# Side-chain changes in a nanobody against a bacterial DUF503 domain-containing protein

Target, DUF503 domain-containing protein: MIVGIMTVELYISGATTLKEKRRVLKSIIDRIRSKYNVSISEVDNQDLWQRATLGVAAVSNETSHVSRMLDTVIRTIENNGEADLVDYSIEIL

Starting nanobody (numbered sequentially along the chain): QVQLVESGGALVQPGGSLRLSCAASGFTIEGKLTRWYRQAPGKEREWVAGMGITNGKQSYEDSVKGRFTISRDDARNTVYLQMNSLKPEDTAVYYCNVRDLSAYWGQGTQVTVSS

Predicted structure:
Amino acid sequence: MIVGIMTVELYISGATTLKEKRRVLKSIIDRIRSKYNVSISEVDNQDLWQRATLGVAAVSNETSHVSRMLDTVIRTIENNGEADLVDYSIEIL
Amino acid sequence: QVQLVESGGALVQPGGSLRLSCAASGFTIEGKLTRWYRQAPGKEREWVAGMGITNGKQSYEDSVKGRFTISRDDARNTVYLQMNSLKPEDTAVYYCNVRDLSAYWGQGTQVTVSS
């Protein structure tokens, strides 16, 4: 059993309230959940209106499949355009 | 040997301009997430600007949007930050950063905006 985790740091340009940020994050999270078999949620910086930290987890029997899935998720988030990608990191457990 | 070296930091007056450079050696920056951070005295390091992985999309923290421009010259393996309309609040050590499997950091270059 191979488990991959990814941490994603986002910047939400122009957001002035937590409600605006949460609306953007919900859109991103719902899109990822609808397209990929991963677990995703906001895991840090919940009180910041322009910063968000997402956690993503994937499970498979192959390292290459987990890595490819997480790569695809990060590219989908980057190309979405609703938030700016600040950083990300991937760890295979 | 992997290295990032920033240059171009200086003392400038408010309203002035500077261009920072970050030269990479030992690895290629093309196709990697590239960013500028800054750290003012007594504050935490903060993200300022970034250039995306696949599309080269430029992104900026709101306080510098319209004044700063990130760019990348893949042939020279160098990232730039053009800083215009500088304010005293922009005073900080500026760091270049590249995300690959690991994160690579430069040593920093000091920018001081003062009358």

All structures and effects on binding are computed predictions, not measurements.

(1) The mutant evaluated is Gly52→Thr + Thr54→Ser, and it is a looser predicted binder than the starting nanobody, which remains the current lead. In CDR2, Thr52 hydrogen-bonds to Glu78 on a target helix, which glycine only grazes. However, Ser54 loses threonine's contact with target Arg75, and binder Ile53 loses target Leu85. The lost packing may outweigh the new bond.

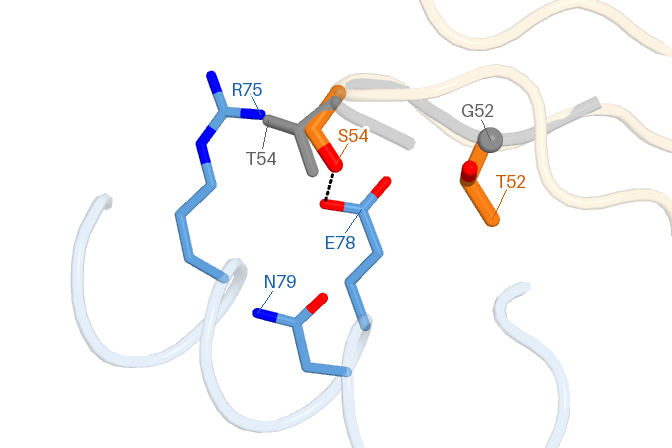
Gly52→Thr + Thr54→Ser near target Arg75, Glu78 and Asn79, with old side chains gray, new ones orange and target residues blue. Here and below, any dashes link polar atoms that lie close in one sampled model; the text follows the consensus of the predictions, so the two can differ.

(2) The Leu33→Ile + Lys57→Asn mutant is predicted to bind far worse. In the current lead, Leu33 of CDR1 rests against target strand residues Leu85, Asp87 and Tyr88, while Lys57 of CDR2 forms a salt bridge with target Asp84. The changes alter the branching of one and remove the charge of the other, but the mutant cannot be placed reliably on the target, so the cause is unresolved.

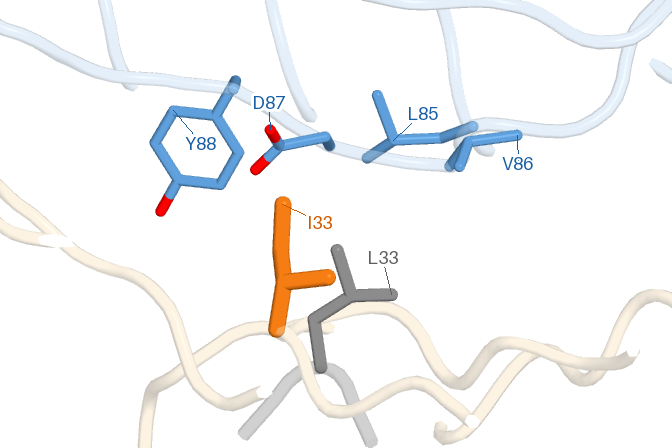
Leu33→Ile beside target Leu85, Val86, Asp87 and Tyr88.

(3) With Ile53→Arg + Ser59→Arg, the nanobody is expected to bind far less readily. In the current lead's CDR2, Ile53 lies against target Glu78, Leu85 and Tyr88, and Ser59 against target Asp84. No dependable complex emerges. Two long, charged side chains may be hard to accommodate here despite the nearby acids.

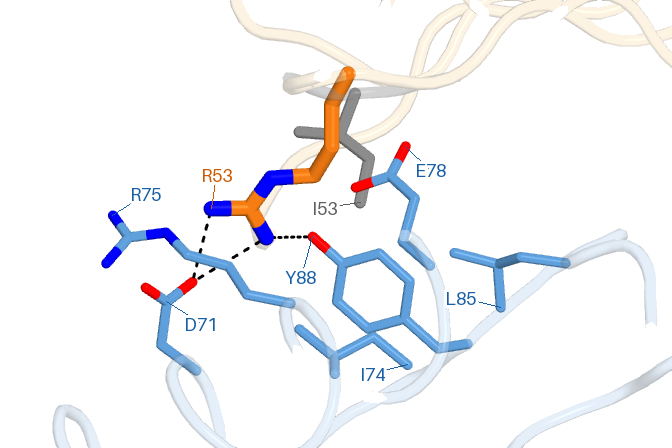
Ile53→Arg near target Ile74, Glu78, Leu85 and Tyr88.

(4) The change under test is Arg99→Gly, giving about as tight a predicted binder as the current lead, which is retained. CDR3 loses its salt bridge to target Asp87, along with its packing against target Tyr88 and hydrogen bond to that backbone. Binder Arg35 also loses its bond to the target Val86 backbone. New contacts may compensate: binder Tyr37 hydrogen-bonds to Asp87, and binder Asp100 meets target Ser89.

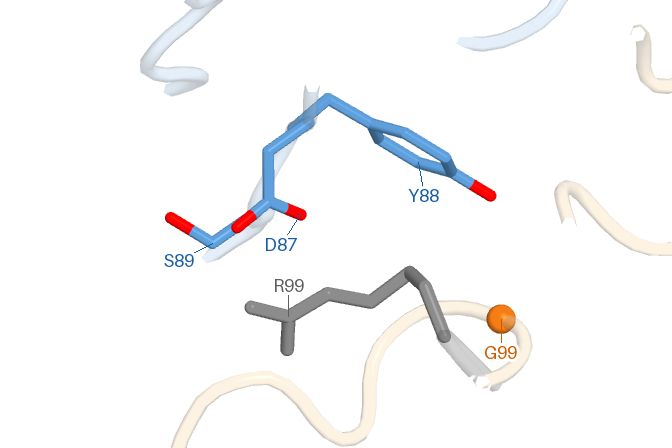
Arg99→Gly opposite target Asp87, Tyr88 and Ser89.

(5) The Leu33→Met + Arg99→Gln mutant binds far worse in the prediction. Both original residues contact target Asp87 and Tyr88. Methionine is more flexible than leucine and glutamine cannot form a salt bridge, so this shared patch may be weakened twice, although there is no trustworthy bound structure to show it.

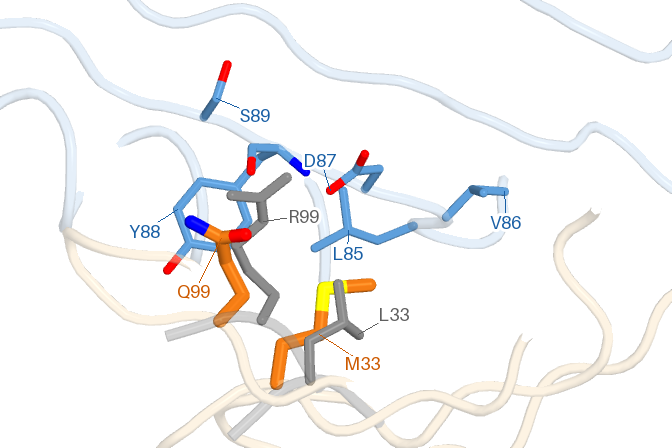
Leu33→Met + Arg99→Gln along target residues Leu85 to Ser89.

(6) Carrying Arg35→Val, the nanobody is predicted to bind more readily and becomes the current lead. Arg35 of CDR1 forms a salt bridge with target Asp87 and a hydrogen bond to the target Val86 backbone, whereas valine only brushes Val86. The contacts do not explain the gain.

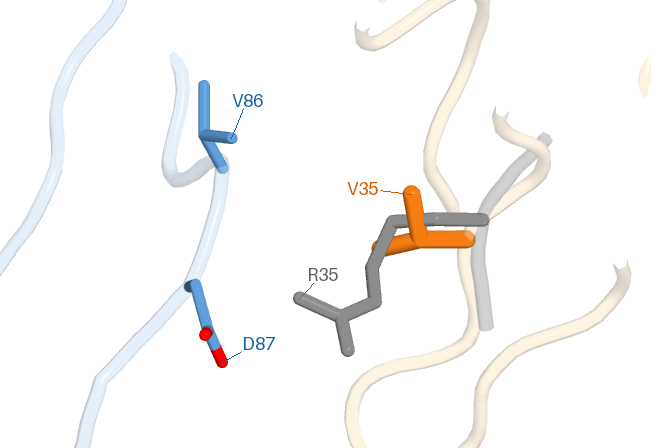
Arg35→Val beside target Val86 and Asp87.

(7) The pair examined is Ile53→Lys + Asp100→Leu, and the result is a far looser predicted binder. In the current lead, Ile53 sits among target Ile74, Glu78, Leu85 and Tyr88, while Asp100 of CDR3 has no lasting target contact. The mutant's placement is uncertain. A charge in this largely nonpolar patch is a plausible cost, but neither change is tested alone.

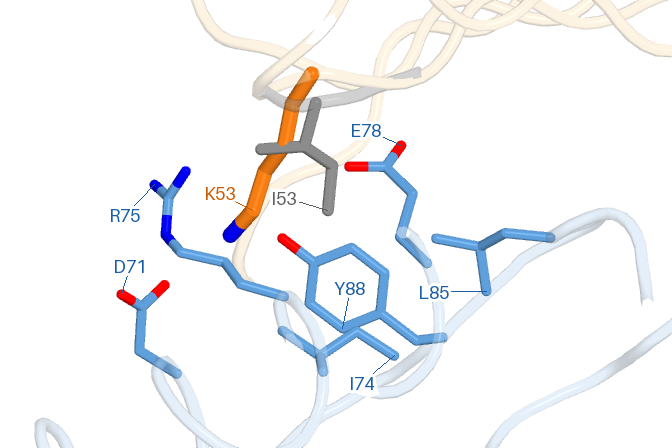
Ile53→Lys, overlaid on the earlier design's pose, near target Ile74, Glu78, Leu85 and Tyr88.

(8) The Thr54→Tyr + Ser59→Asn mutant is predicted to bind about equally, and is not carried forward. Tyr54 trades threonine's side-chain hydrogen bond to target Glu78 for one to target Asp71, and lies against Ile74 and Arg75 of the same helix. Asn59 touches target Asp84 as serine does. Binder Ile53 loses packing against Ile74 and Glu78, so gains and losses may cancel.

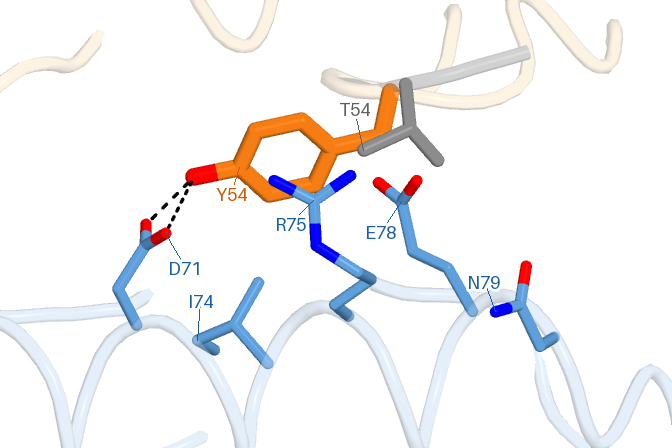
Thr54→Tyr near target Asp71, Ile74, Arg75 and Glu78.

(9) With Ile53→Val + Arg99→Tyr, modelled binding is far weaker. The shorter Val53 keeps the backbone hydrogen bond to target Glu78 but loses isoleucine's packing against target Ile74, Glu78, Leu85 and Tyr88. Tyr99 gives up the salt bridge to target Asp87 and scarcely reaches Tyr88. Either loss could contribute.

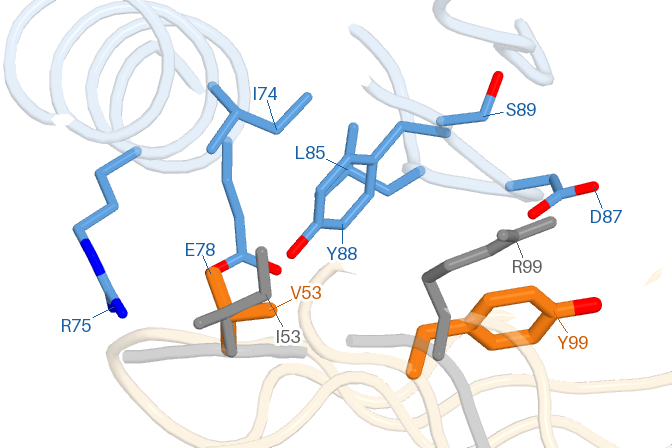
Ile53→Val + Arg99→Tyr near target Ile74, Glu78, Leu85, Asp87 and Tyr88.

(10) The change assessed is Ile53→Trp, which yields a far looser predicted binder than the current lead. Tryptophan keeps isoleucine's partners and adds target Arg75. Elsewhere, binder Ser59 gains a hydrogen bond to target Asp84, while binder Leu33 loses contact with target Asp87. The bulky ring may distort the fit even as it touches more of the target.

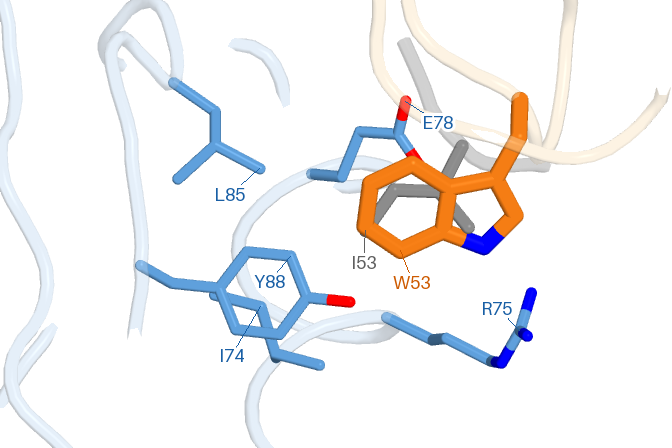
Ile53→Trp among target Ile74, Arg75, Glu78, Leu85 and Tyr88.

(11) The Thr54→Arg + Lys57→Leu mutant is expected to bind far worse. The changes remove the hydroxyl that bonds to target Glu78 and the charge that pairs with target Asp84. Arg54 might also be repelled by target Arg75, but the modelled complex is too uncertain to tell.

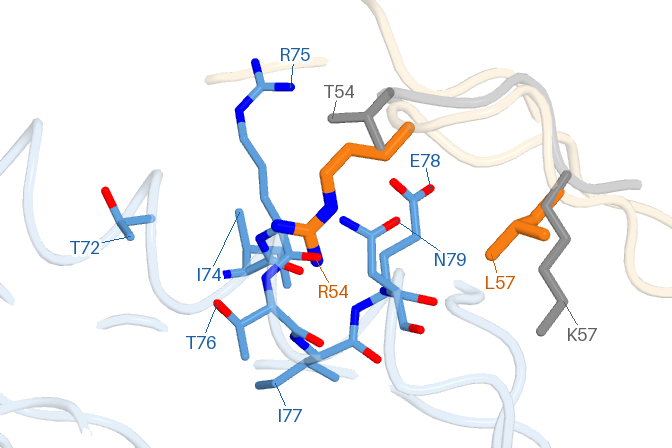
Thr54→Arg + Lys57→Leu, overlaid on the earlier design's pose, near target Ile74, Arg75, Glu78 and Asn79.

(12) Given Thr54→Val + Arg99→Tyr, the nanobody is predicted to bind less readily. Val54 touches target Arg75 and keeps its backbone bond to target Glu78, but has no hydroxyl for the side-chain bond. Tyr99 still leans on target Tyr88, without arginine's hydrogen bond to it or salt bridge to target Asp87. Packing apparently fails to replace these polar contacts.

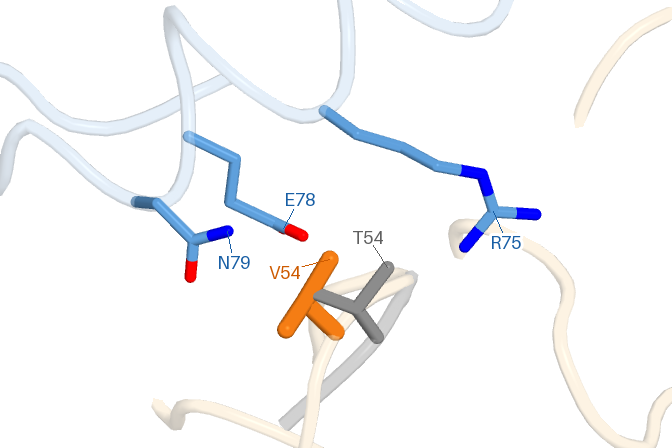
Thr54→Val beside target Arg75, Glu78 and Asn79.

(13) The mutant evaluated is Val35→Lys + Thr54→Tyr, a tighter predicted binder that becomes the current lead. Unlike valine, Lys35 reaches target Asp87 for a salt bridge and the target Val86 backbone for a hydrogen bond. Tyr54 replaces threonine's side-chain bond with packing against target Arg75 and Glu78, while binder Ile53 loses target Ile74 and Leu85. Tyr54 brings no net gain in mutant 8, which hints at a role for lysine, but neither change is isolated.

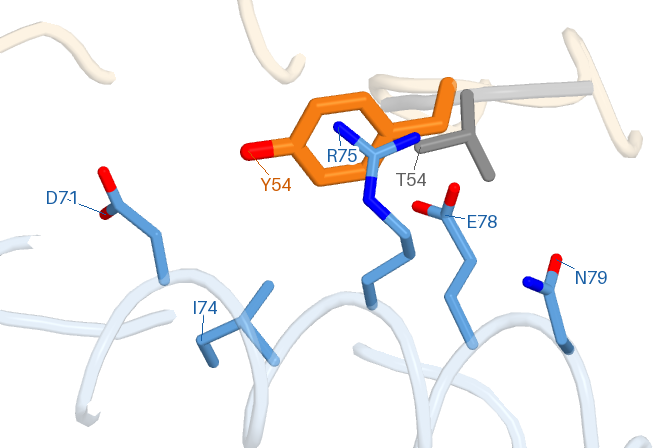
Thr54→Tyr alongside target Asp71, Ile74, Arg75 and Glu78.

(14) The Leu33→Arg + Ser59→Phe mutant is computed to bind far worse, and no convincing bound arrangement is found. Arginine brings charge where leucine meets target Leu85, Asp87 and Tyr88, and phenylalanine brings a large nonpolar ring where serine meets target Asp84. Either could be a mismatch.

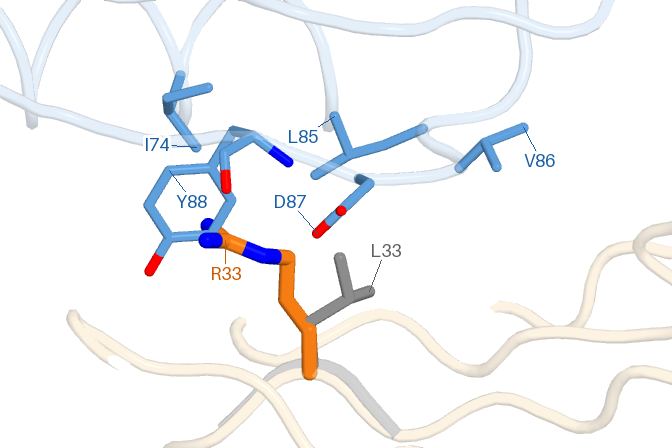
Leu33→Arg, overlaid on the earlier design's pose, near target Leu85, Asp87 and Tyr88.

(15) With Lys35→Leu, the nanobody is expected to bind far less readily. Leucine touches target Val86 but can neither bond to its backbone nor pair with target Asp87. New hydrogen bonds from binder Tyr37, Asp62 and Asp100 to target Val86, Tyr11 and Tyr88, respectively, do not make up the difference. Lysine's amine appears valuable here, although mutant 6 shows that charge alone does not decide this position.

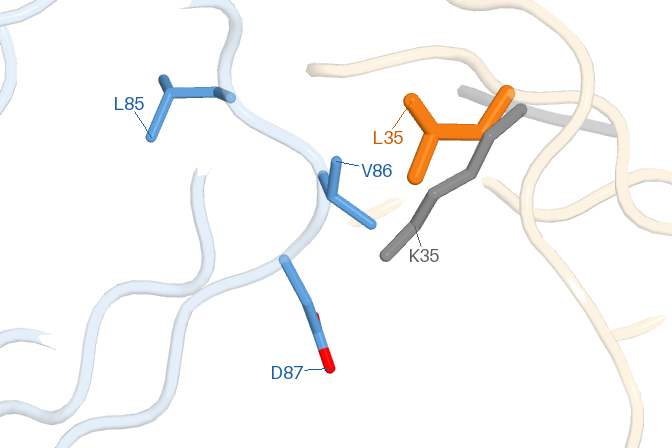
Lys35→Leu beside target Leu85, Val86 and Asp87.

(16) The pair under test is Lys35→Arg + Tyr54→Trp, giving a far looser predicted binder than the current lead. Arg35 keeps lysine's polar contacts and also presses against target Asp87. Trp54 keeps target Arg75 but shifts its other packing from target Glu78 to Ile74. The contacts do not account for so large a drop, though added bulk at either site may matter.

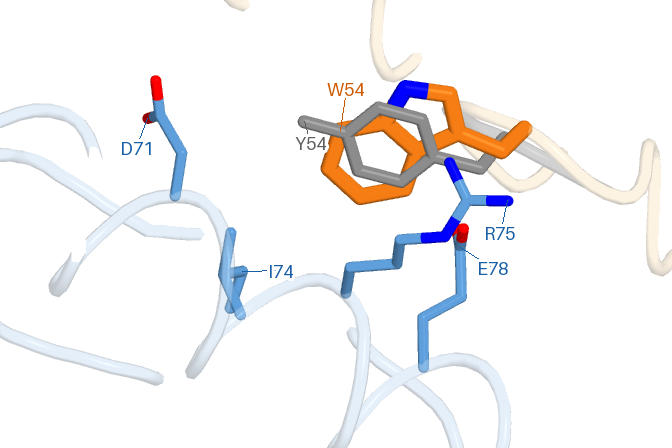
Tyr54→Trp near target Asp71, Ile74, Arg75 and Glu78.

(17) The Leu33→Glu + Tyr54→Gly mutant is predicted to bind far worse, and its position on the target is unresolved. Glu33 would set a negative charge beside target Asp87, and Gly54 removes the ring that covers target Arg75 and Glu78. Both are plausible costs.

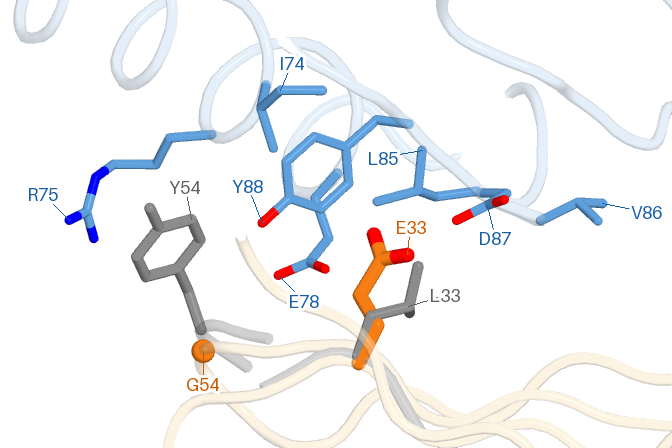
Leu33→Glu + Tyr54→Gly, overlaid on the earlier design's pose, near target Arg75, Glu78, Leu85, Asp87 and Tyr88.

(18) Carrying Gly52→Asn + Arg99→Lys, the nanobody is predicted to bind more readily and becomes the current lead. Asn52 makes fuller contact with target Glu78 than glycine does, and Lys99 preserves arginine's interactions with target Asp87 and Tyr88. Binder Tyr54 now lies against target Asp71 and Ile74 and hydrogen-bonds to Asp71, while binder Lys57 loses its salt bridge to target Asp84. A closer fit along the helix may explain the gain, which cannot be assigned to either change alone.

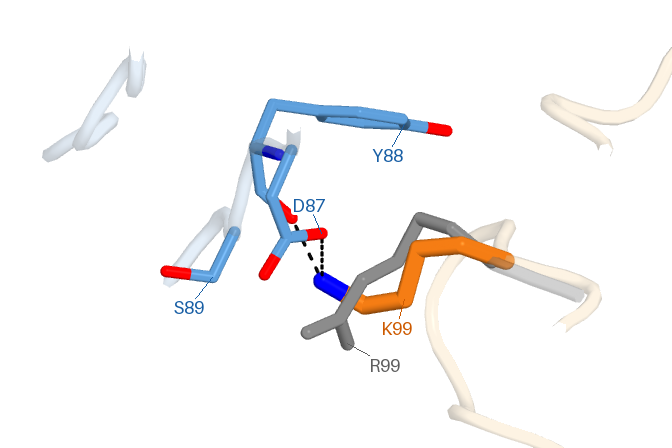
Arg99→Lys opposite target Asp87, Tyr88 and Ser89.

Mutant 18 is the best design overall. It differs from the starting nanobody by Arg35→Lys + Gly52→Asn + Thr54→Tyr + Arg99→Lys and is predicted to bind far better, with a confidently modelled interface.

Final nanobody: QVQLVESGGALVQPGGSLRLSCAASGFTIEGKLTKWYRQAPGKEREWVAGMNIYNGKQSYEDSVKGRFTISRDDARNTVYLQMNSLKPEDTAVYYCNVKDLSAYWGQGTQVTVSS

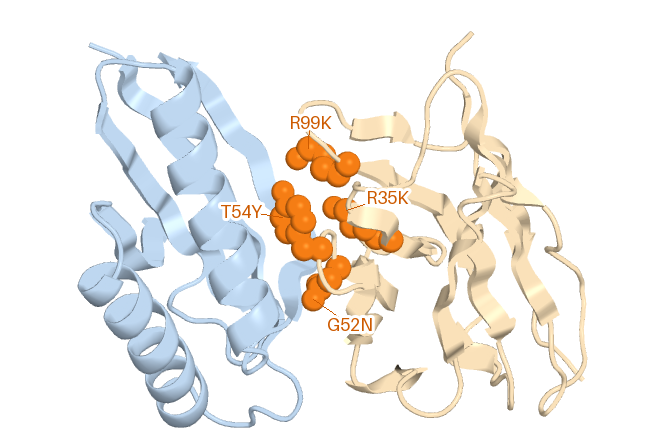
The final complex, with the target pale blue, the nanobody pale orange and side chains that differ from the start as orange spheres.

Along the target strand from Leu85 to Tyr88, the predictions favor a binder with nonpolar Leu33 and with lysines at 35 and 99, which pair with target Asp87 and bond to the neighboring backbone. Along the helix from Asp71 to Asn79, they favor binder Asn52, a medium-sized aliphatic Ile53, and Tyr54, whose ring and hydroxyl both find partners. Several of these preferences rest on paired changes, and the salt bridges from binder positions 57 and 99 appear dispensable in some settings. Framework residues Trp47, Glu61, Asp62 and Lys65 engage the target around Tyr11 and Ser13, but no alternatives are tested there.

The predictions most directly disfavor tryptophan at binder position 53 and leucine in place of Lys35, and arginine at 35 fares worse than valine despite its salt bridge. On the weaker evidence of double mutants, they also argue against replacing Leu33, shortening or charging Ile53, and placing large side chains at 59 or tyrosine at 99.